The target was a ChsH2 C-terminal OB-fold domain-containing protein from Alphaproteobacteria, and the sequence used may represent only one domain of it. Its site lay across a set of β-strands, with adjoining loops and a little of a helix. Every structure and effect described here was predicted, and none rests on a binding measurement.

Target sequence: MGSRLDDEPTKDVNPVVSEILRRAKTGELCCLSCAAGCGATDYAARICPLCGKPVELRPVSGRGRIHSYSVFHAPFNSKLPAPYTVLLVELEEGPRLAVVFDGEGGPPQKVGDAVVFSGADDGIVRFSMA

The starting binder, an antibody Fv: VH: QVQLVQSGAEVKKPGASVKVSCKAFGYGFFSLALHWVRQAPGQGLEWVGWIMPQLDITRYAQKFQGRVTMTRDTSISTAYMELSRLRSDDTAVYYCARSEGLVHEAYFDYWGQGTMVTVSS VL: DIQMTQSPSSVSASVGDRVTIACQASQSISNGLNWYQQRPGKAPQLLIYKASNLYSGVPSRFSGSGSGTDFTLTINSLQPEDFATYYCQQGYSEVSTFGGGTKLEIK

Folding the sequences together gives this model.
């Protein structure tokens, strides 16, 4: 078995990712946005593609739609056993984020369903049905 | 501009390991899946596996289970594929390729330039 | 893993010809089949995704059709730049697989 069965939480030393997860743990989901107010940008953006100004983390509504999803049948770690559902959520603000579905009774009904941020812990951001 | 840039060619002996890197530019490396595909000289494409960098989730083709490990460092937008216990039939060009979606949406729109790995005694 | 059987393994054709390449999946993959072109010494390039969608910048002489287990790539009015190897790939399951390839050669 690979490293997926160890008990260590997901770690990421990227400062942007660490800050996103830190704020999400306190209930504040963020995305990258133009400092001059042009709007939310891709997490790959280093500068605003519209005006060239810097990007910064800003809170988002926490609402989005399921763009795609998959049920995974191998454990992620001891705190996220299989099966679990990963959603690729398109936020209202435009960016996409991979999250774990936080729902009773199994996977979501369909692509396009409305979902909402429901919490974060152990390096995992969770969304549930709106 | 979306670009995937891979590490240079490698020459290895049987029994060794190789670690190939793939650095992403111009897109959201964090949120999108990255796949590895190899091609032996004169042969077809063979899918090796996939990593989703945000969650560090991996899946491997059955024939590589136990010999391949895919990892990433999101701080430098770089993915890695390590193949161990090399044999001569592992000689191939190894490509990384990105996919915009998860299952049902896995088509590879951008590819790295390829890394030649040669395994010879 | 889902097996992808591609035929023919090679075909000779002339500029202006119409060529059809087939791909068959060992189980239903809905529309989760993609087509790639590969020229010698180059990485593959996406042509068709999700069975029938033409990727941006790909000429309209390329088309894809099929669903379930049986899929076809069609090239109408071959051009000199179309002589290459073509691959199908299923992106339907957690584990992706490629067909064996079809080499298209000038007659």
């Amino acid at each position: 078995m690979g490293s997926r069965l160890d008990d260590e939480p997901t770690k990421d030393v990227n400062p942007v990712v660490s800050e996103i997860l830190r704020r999400a743990k306190t209930g504040e989901l963020c995305c990258l946005s133009c400092a001059a107010g042009c709007g939310a940008t891709d997490y790959a953006a280093r500068i605003c593609p519209l005006c060239g100004k810097p990007v910064e983390l800003r809170p988002v509504s926490g609402r989005g739609r399921i763009h795609s999803y998959s049920v995974f049948h191998a454990p992620f770690n001891s705190k996220l056993p299989a099966p679990y559902t990963v959603l690729l959520v398109e936020l209202e603000e435009g960016p996409r984020l991979a999250v774990v579905f936080d729902g009773e009774g199994g996977p979501p009904q369909k692509v396009g369903d409305a979902v909402v941020f429901s919490g974060a812990d152990d390096g995992i951001v969770r969304f549930s049905m709106a | 501009q979306v670009q995937l840039v891979q590490s240079g060619a490698e020459v290895k002996k049987p029994g060794a390991s190789v670690k190939v890197s793939c650095k992403a530019f111009g897109y959201g490396f964090f949120s999108l899946a990255l796949h590895w595909v190899r091609q032996a000289p004169g042969q077809g494409l063979e899918w090796v596996g996939w990593i989703m960098p945000q969650l560090d989730i991996t899946r491997y083709a059955q024939k590589f289970q136990g010999r391949v490990t895919m990892t990433r460092d999101t701080s430098i937008s770089t993915a890695y594929m390590e193949l161990s216990r090399l044999r001569s039939d592992d000689t191939a060009v190894y490509y990384c390729a990105r996919s915009e979606g998860l299952v049902h949406e896995a088509y590879f729109d951008y590819w790295g330039q390829g890394t030649m790995v040669t395994v010879s005694s | 893993d889902i097996q992808m059987t591609q035929s023919p393994s090679s075909v000779s054709a002339s500029v202006g010809d119409r060529v059809t390449i087939a791909c068959q999946a060992s189980q239903s993959i809905s529309n989760g089949l993609n087509w790639y072109q590969q020229r010698p010494g180059k990485a593959p390039q996406l042509l068709i995704y999700k069975a029938s969608n033409l990727y941006s910048g790909v000429p309209s002489r390329f088309s894809g059709s099929g669903s379930g287990t049986d899929f076809t790539l069609t090239i109408n009015s071959l051009q000199p730049e179309d002589f290459a190897t073509y691959y199908c790939q299923q992106g339907y399951s957690e584990v992706s697989t490629f067909g064996g390839g079809t080499k298209l050669e000038i007659k």

Binder residues are marked HC for the heavy chain or LC for the light chain, and numbered residues without a mark belong to the target. Numbering is sequential along each chain and follows no antibody scheme. Each candidate was made from the best design so far, called the reference, and compared with it.

The first candidate, HC p.Leu55Asp, ranked far worse than the starting design. In CDR-H2, the leucine had rested against Val86 on a target strand. The variant could not be placed reliably on the target, so its contacts were unknown. A likely explanation was the cost of stripping water from a carboxylate to set it against a nonpolar surface.

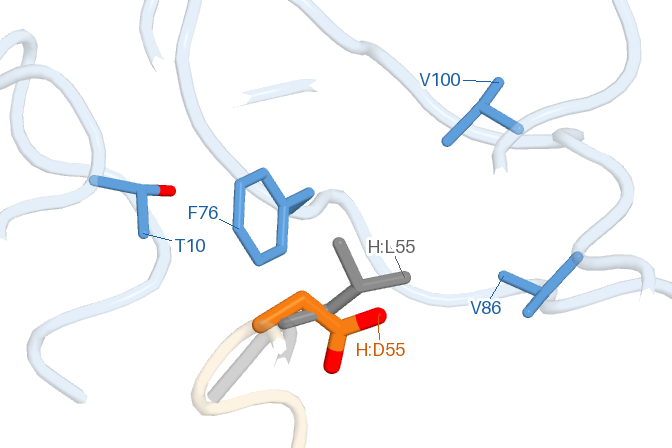
HC p.Leu55Asp is overlaid on the reference pose near Phe76 and Val86, with the old side chain gray, the new one orange and target residues blue. These views use one predicted model apiece and draw its polar contacts as dashes; the text follows the consensus of the predictions, so the two can differ.

With HC p.Ser31Trp, in CDR-H1, predicted affinity fell sharply. The serine had formed a hydrogen bond to the backbone of Arg96, whereas the tryptophan variant gave no trustworthy binding geometry. A position so close to the target's main chain probably had little room for an indole ring.

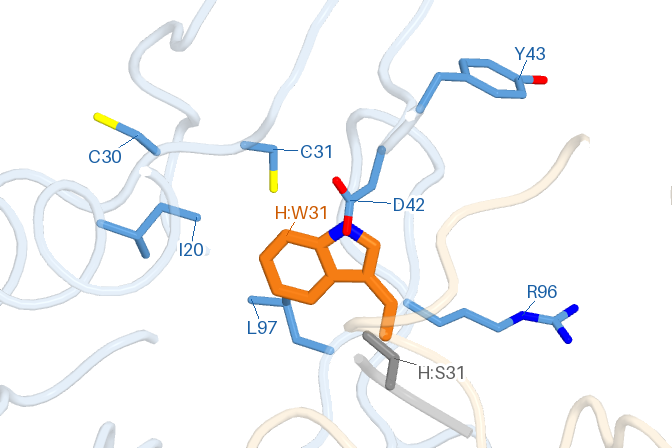
HC p.Ser31Trp is shown with target Asp42, Tyr43, Arg96 and Leu97.

The predicted effect of HC p.Gly101Arg, in CDR-H3, was positive. Glycine had only grazed Ser68, but arginine lay against His67 and hydrogen-bonded to its backbone. Nearby, HC His104 gained a hydrogen bond to Ser70. The long side chain seemed to reach a part of the strand that glycine could not, and this candidate became the reference.

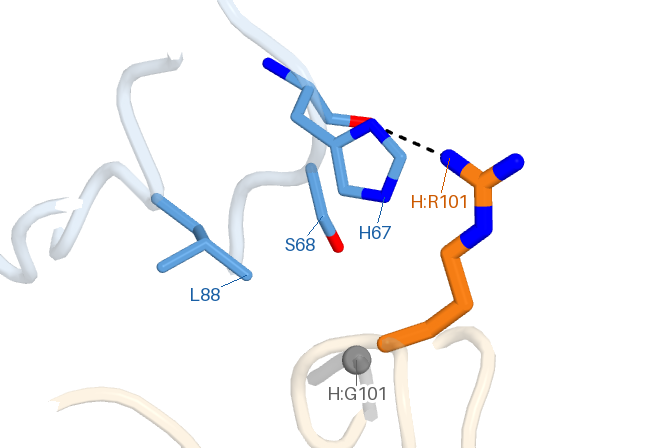
HC p.Gly101Arg appears beside target His67, Ser68 and Leu88.

HC p.Met52Leu left the ranking essentially unchanged and was not kept. The CDR-H2 methionine had leaned on Phe72, while leucine made only glancing contact with Val86 and Ala98. The methionine's contact with the aromatic ring therefore appeared dispensable, at least with another hydrophobic residue in its place.

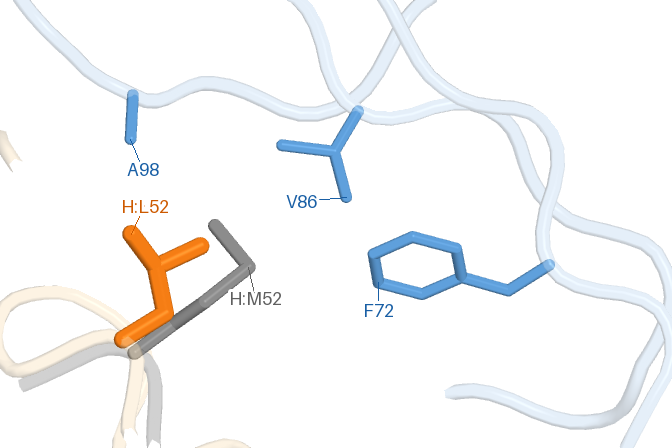
HC p.Met52Leu is drawn with target Phe72, Val86 and Ala98.

A candidate carrying HC p.Ser31Asn ranked worse. Serine had bonded to the Arg96 backbone and touched Leu97. Asparagine kept that bond, added another to the Ala98 backbone and packed against Arg96 instead, while HC Ile57 gained contact with Tyr84. The added contacts did not explain the decline, although the larger amide may have been harder to accommodate and desolvate.

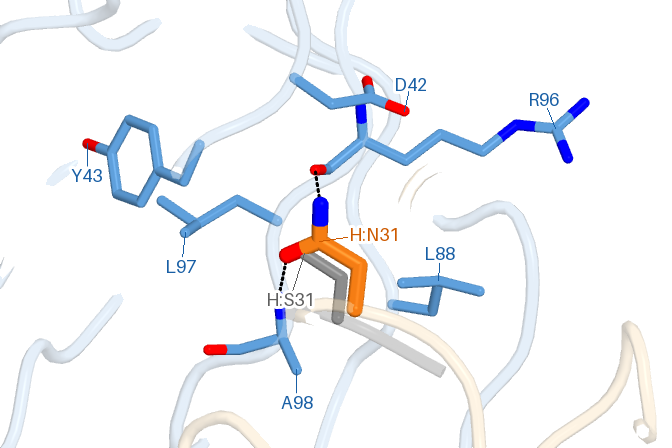
Target Arg96, Leu97 and Ala98 are shown around HC p.Ser31Asn.

Predicted affinity held steady with HC p.Arg101Lys. Lysine preserved the hydrogen bond to the His67 backbone, although its packing shifted from His67 to Ser68. Either long, positively charged donor seemed able to serve here, and the reference retained arginine.

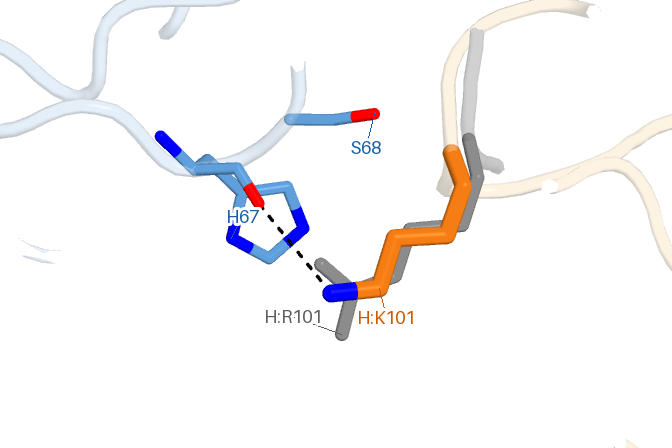
HC p.Arg101Lys is shown next to target His67 and Ser68.

HC p.His104Ser, in CDR-H3, had a neutral predicted effect. Histidine had sat against Ser70 and hydrogen-bonded to it through both backbone and side chain. Serine bonded to the backbone of Tyr69 instead. One polar attachment to this strand apparently made up for another, and the substitution was not adopted.

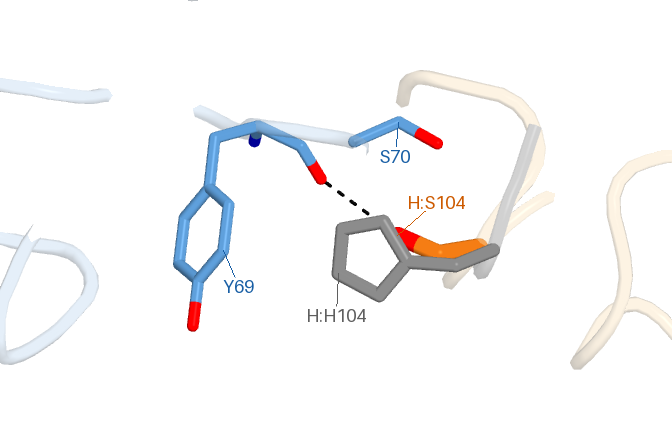
HC p.His104Ser appears with target Tyr69 and Ser70.

The candidate with HC p.Arg59Leu ranked level with the reference, which stayed in place. The CDR-H2 arginine had only brushed Phe72, Ala74 and Tyr84, and leucine found no lasting partner. Elsewhere, HC Tyr27 gained contact with Pro49 and HC Gln54 with Tyr43. Against that, HC Ser31 lost its bond to Arg96, HC Leu32 its contact with Leu88, and LC Glu94 its contact with Phe72. These shifts may have cancelled out.

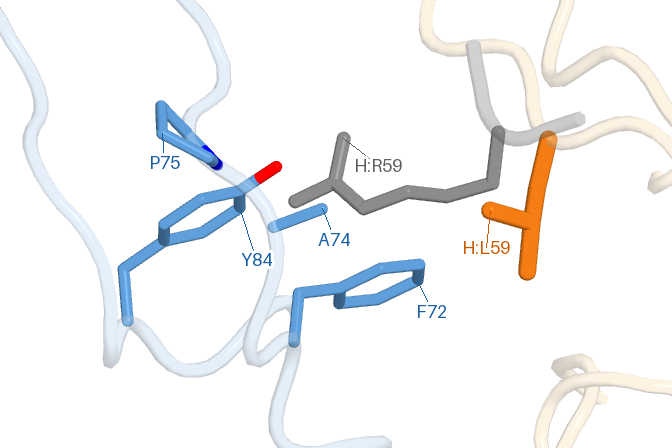
HC p.Arg59Leu is drawn near target Phe72, Ala74 and Tyr84.

For HC p.Glu105Arg, in CDR-H3, the predicted effect was strongly negative. Glutamate had made only marginal contact with Ser68 and Val111, and arginine made none that persisted. The losses appeared elsewhere: HC Arg101 no longer bonded to the His67 backbone, and the framework residues HC Arg72 and HC Thr74 came away from Asp12. Reversing the charge near HC Arg101 may have disturbed the loop and, through it, the seating of the Fv.

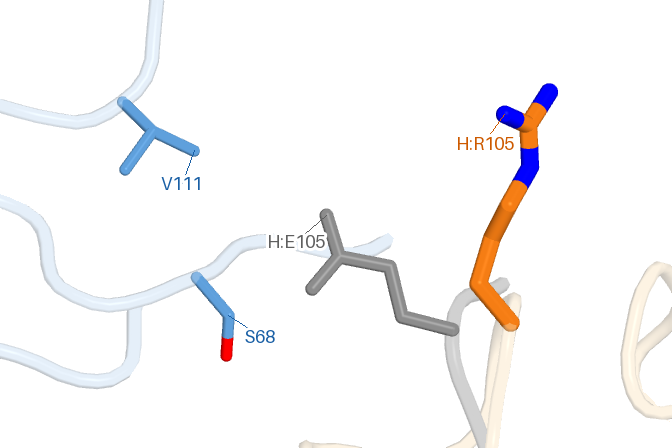
HC p.Glu105Arg is shown with target Ser68 and Val111.

HC p.Leu102Thr made no appreciable difference to predicted affinity and was not carried forward. This CDR-H3 leucine had packed against Ser68, Tyr69, Val86, Leu87 and Leu88, with its backbone bonded to Ser68. Threonine kept the backbone bond and the packing against Ser68 and Tyr69, but exchanged the remaining contacts for hydrogen bonds to Ser68, Ser70 and the Tyr69 backbone. HC Met52 also reached Val86, and HC His104 bonded to the Val71 backbone. The new interactions plausibly repaid the lost hydrophobic burial.

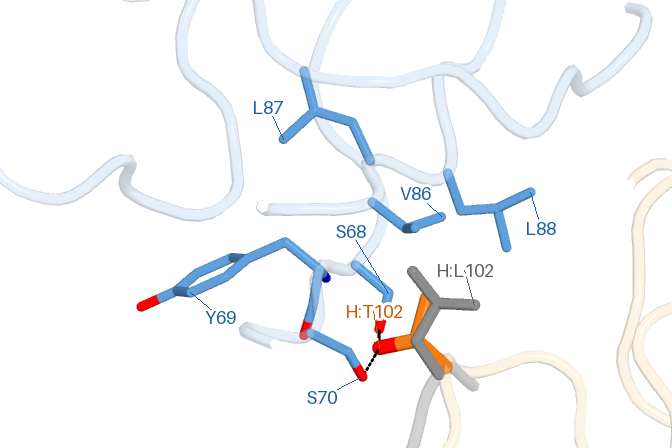
HC p.Leu102Thr appears among target Ser68, Tyr69, Ser70, Val86 and Leu88.

Predicted affinity fell with HC p.Phe30His, in CDR-H1. Phenylalanine had nestled against Val17 and Tyr43. Histidine lay against Asp42 and Ala44 instead, with its backbone hydrogen-bonded to Asp42. Although HC Met52 gained contact with Val86 and HC Gln54 with Tyr43, the more polar ring was probably a poor replacement for nonpolar packing on the target's helix and loop.

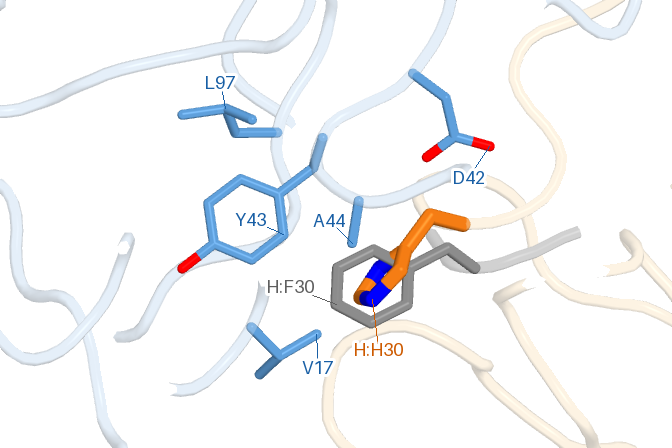
HC p.Phe30His is drawn with target Val17, Asp42, Tyr43 and Ala44.

With HC p.Ile57Met, in CDR-H2, predicted affinity rose. Isoleucine had contacted Phe76, whereas methionine reached Phe72 and Tyr84 as well, and HC Leu55 gained contact with Ala98. Methionine's flexible, unbranched chain and polarizable sulfur likely fitted this aromatic cluster better than a β-branched residue did. This candidate, which also carried HC Arg101, became the reference.

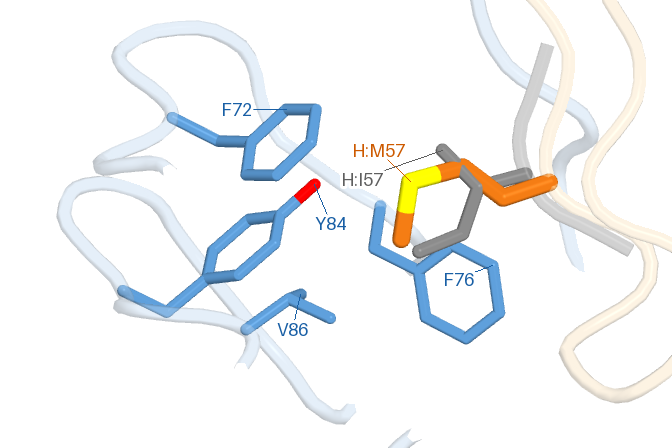
HC p.Ile57Met is shown among target Phe72, Phe76 and Tyr84.

Tried on this new reference, HC p.Ser31Trp again ranked far worse. This time the tryptophan could be placed, lying against Arg96, Leu97 and Ala98, but it lacked serine's bond to the Arg96 backbone. HC Gln54 lost contact with Leu97 and HC Leu55 with Ala98, although the HC Thr74 backbone gained a bond to Asn14. The bulky ring appeared to make its own contacts by crowding CDR-H2 off the same strand.

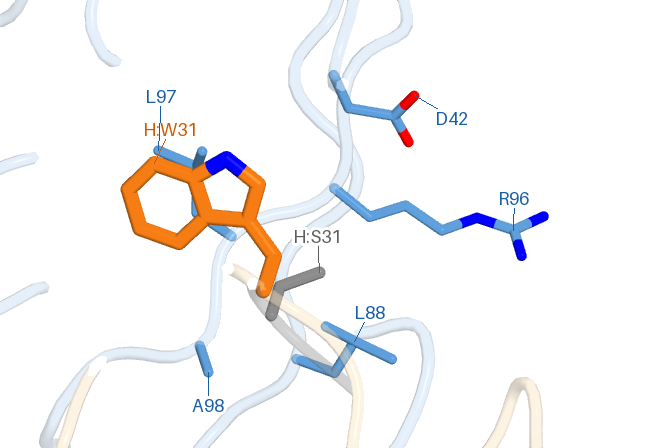
HC p.Ser31Trp appears beside target Arg96, Leu97 and Ala98.

HC p.Gln54Ile had a negative predicted effect. The CDR-H2 glutamine had packed along Leu97 and Ala98 and hydrogen-bonded to the Ala98 backbone, while isoleucine kept only the packing against Ala98. HC Phe30 also parted from Tyr43, HC Ser31 from Leu97 and HC Ser75 from Asn14. A hydrocarbon side chain cannot satisfy a backbone polar group, and losing that anchor may have loosened the surrounding interface.

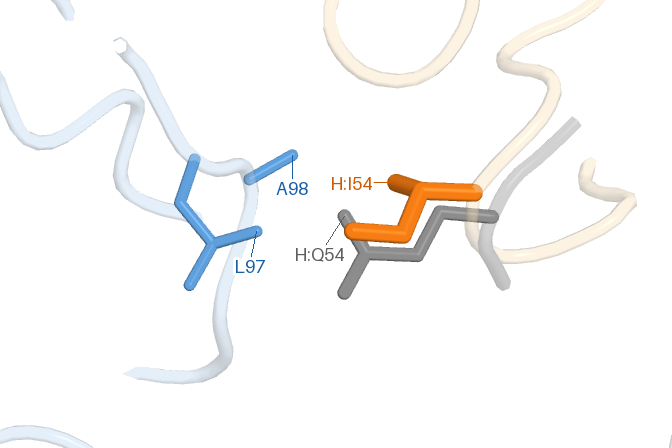
HC p.Gln54Ile is drawn alongside target Leu97 and Ala98.

The ranking scarcely moved with HC p.Ser31Ala, so the reference kept serine. Alanine still touched Arg96 and Leu97 but lost the hydrogen bond, while HC His104 gained packing against Tyr69 and a bond to its backbone. Taken with asparagine and tryptophan, this suggested that small size mattered more here than hydrogen bonding.

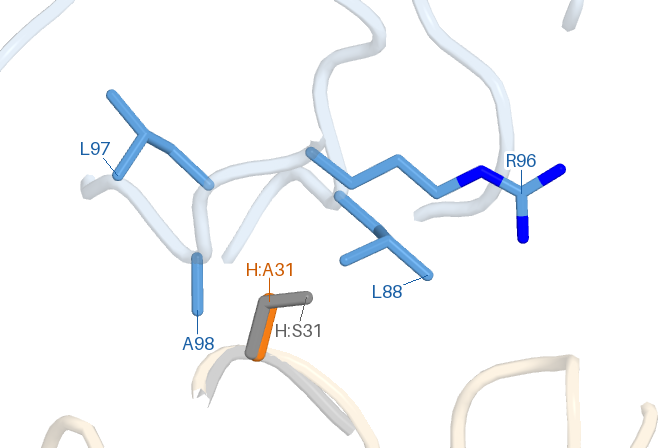
HC p.Ser31Ala is shown with target Leu88, Arg96, Leu97 and Ala98.

The candidate bearing HC p.Glu105Ser ranked worse. Glutamate's faint contacts with Ser68 and Val111 gave way to no stable contact, and the HC Val103 backbone gained a bond to Ser70. These changes did not account for the result. Since removing the charge hurt and reversing it had hurt greatly, the glutamate may have helped electrostatically.

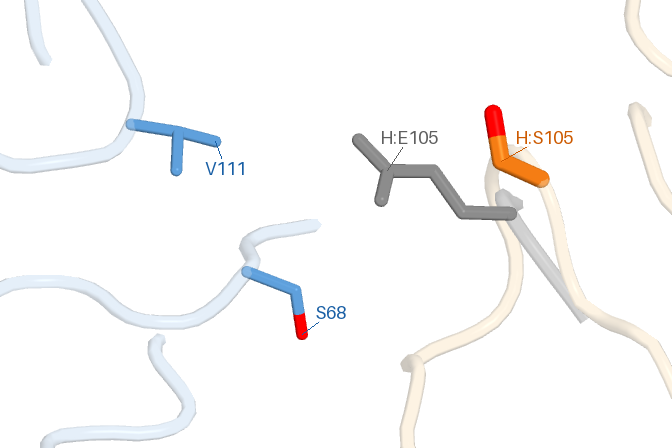
HC p.Glu105Ser appears near target Ser68 and Val111.

HC p.Arg101Lys, now in the presence of HC Met57, was once more neutral in its predicted effect and was not kept. Like arginine, lysine bonded to the His67 backbone and lay against His67 and Ser68, although HC Leu55 lost contact with Ala98. The two basic residues again seemed interchangeable.

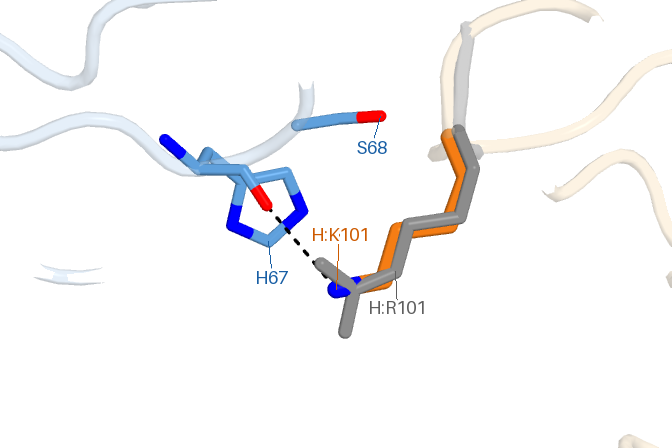
Target His67 and Ser68 are drawn with HC p.Arg101Lys.

The best design overall was HC p.Gly101Arg/p.Ile57Met. It ranked far better than the starting design, and its interface was predicted with confidence.

Final sequence: VH: QVQLVQSGAEVKKPGASVKVSCKAFGYGFFSLALHWVRQAPGQGLEWVGWIMPQLDMTRYAQKFQGRVTMTRDTSISTAYMELSRLRSDDTAVYYCARSERLVHEAYFDYWGQGTMVTVSS VL: DIQMTQSPSSVSASVGDRVTIACQASQSISNGLNWYQQRPGKAPQLLIYKASNLYSGVPSRFSGSGSGTDFTLTINSLQPEDFATYYCQQGYSEVSTFGGGTKLEIK

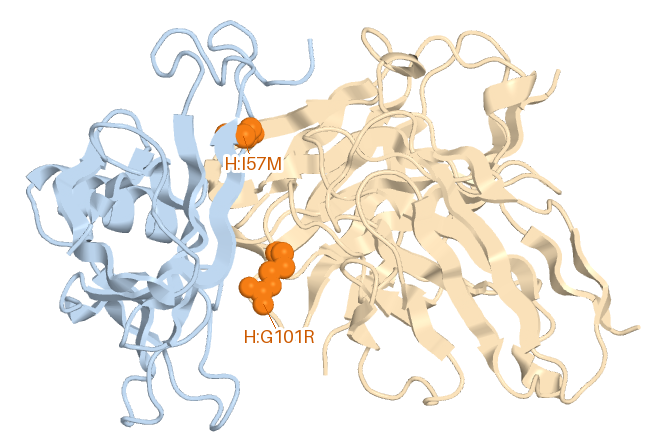
The whole final complex is shown with the target pale blue, the binder pale orange and the side chains of HC p.Gly101Arg/p.Ile57Met as orange spheres.

Against this target, the predictions favored an interface carried mainly by the heavy-chain CDRs. In CDR-H2, they favored flexible, hydrophobic HC Met57 against Phe72, Phe76 and Tyr84, nonpolar HC Leu55 against Val86, and the amide of HC Gln54 at the Ala98 backbone. In CDR-H1, they favored aromatic HC Phe30 against Val17 and Tyr43, followed by a small serine or alanine at HC position 31. In CDR-H3, they favored arginine or lysine at HC position 101 to reach the His67 backbone, and acidic HC Glu105 despite its sparse contacts. The final model also held salt bridges from HC Asp56 to Arg4, HC Arg72 to Asp12 and HC Glu100 to Arg96, though no substitution tested them.

HC positions 52, 59, 102 and 104 each tolerated the replacement tried, without benefit. The changes to avoid, as far as the predictions showed, were a negative charge at HC position 55, a larger side chain at HC position 31, a more polar ring at HC position 30, loss of the amide at HC position 54, and removal or especially reversal of the charge at HC position 105.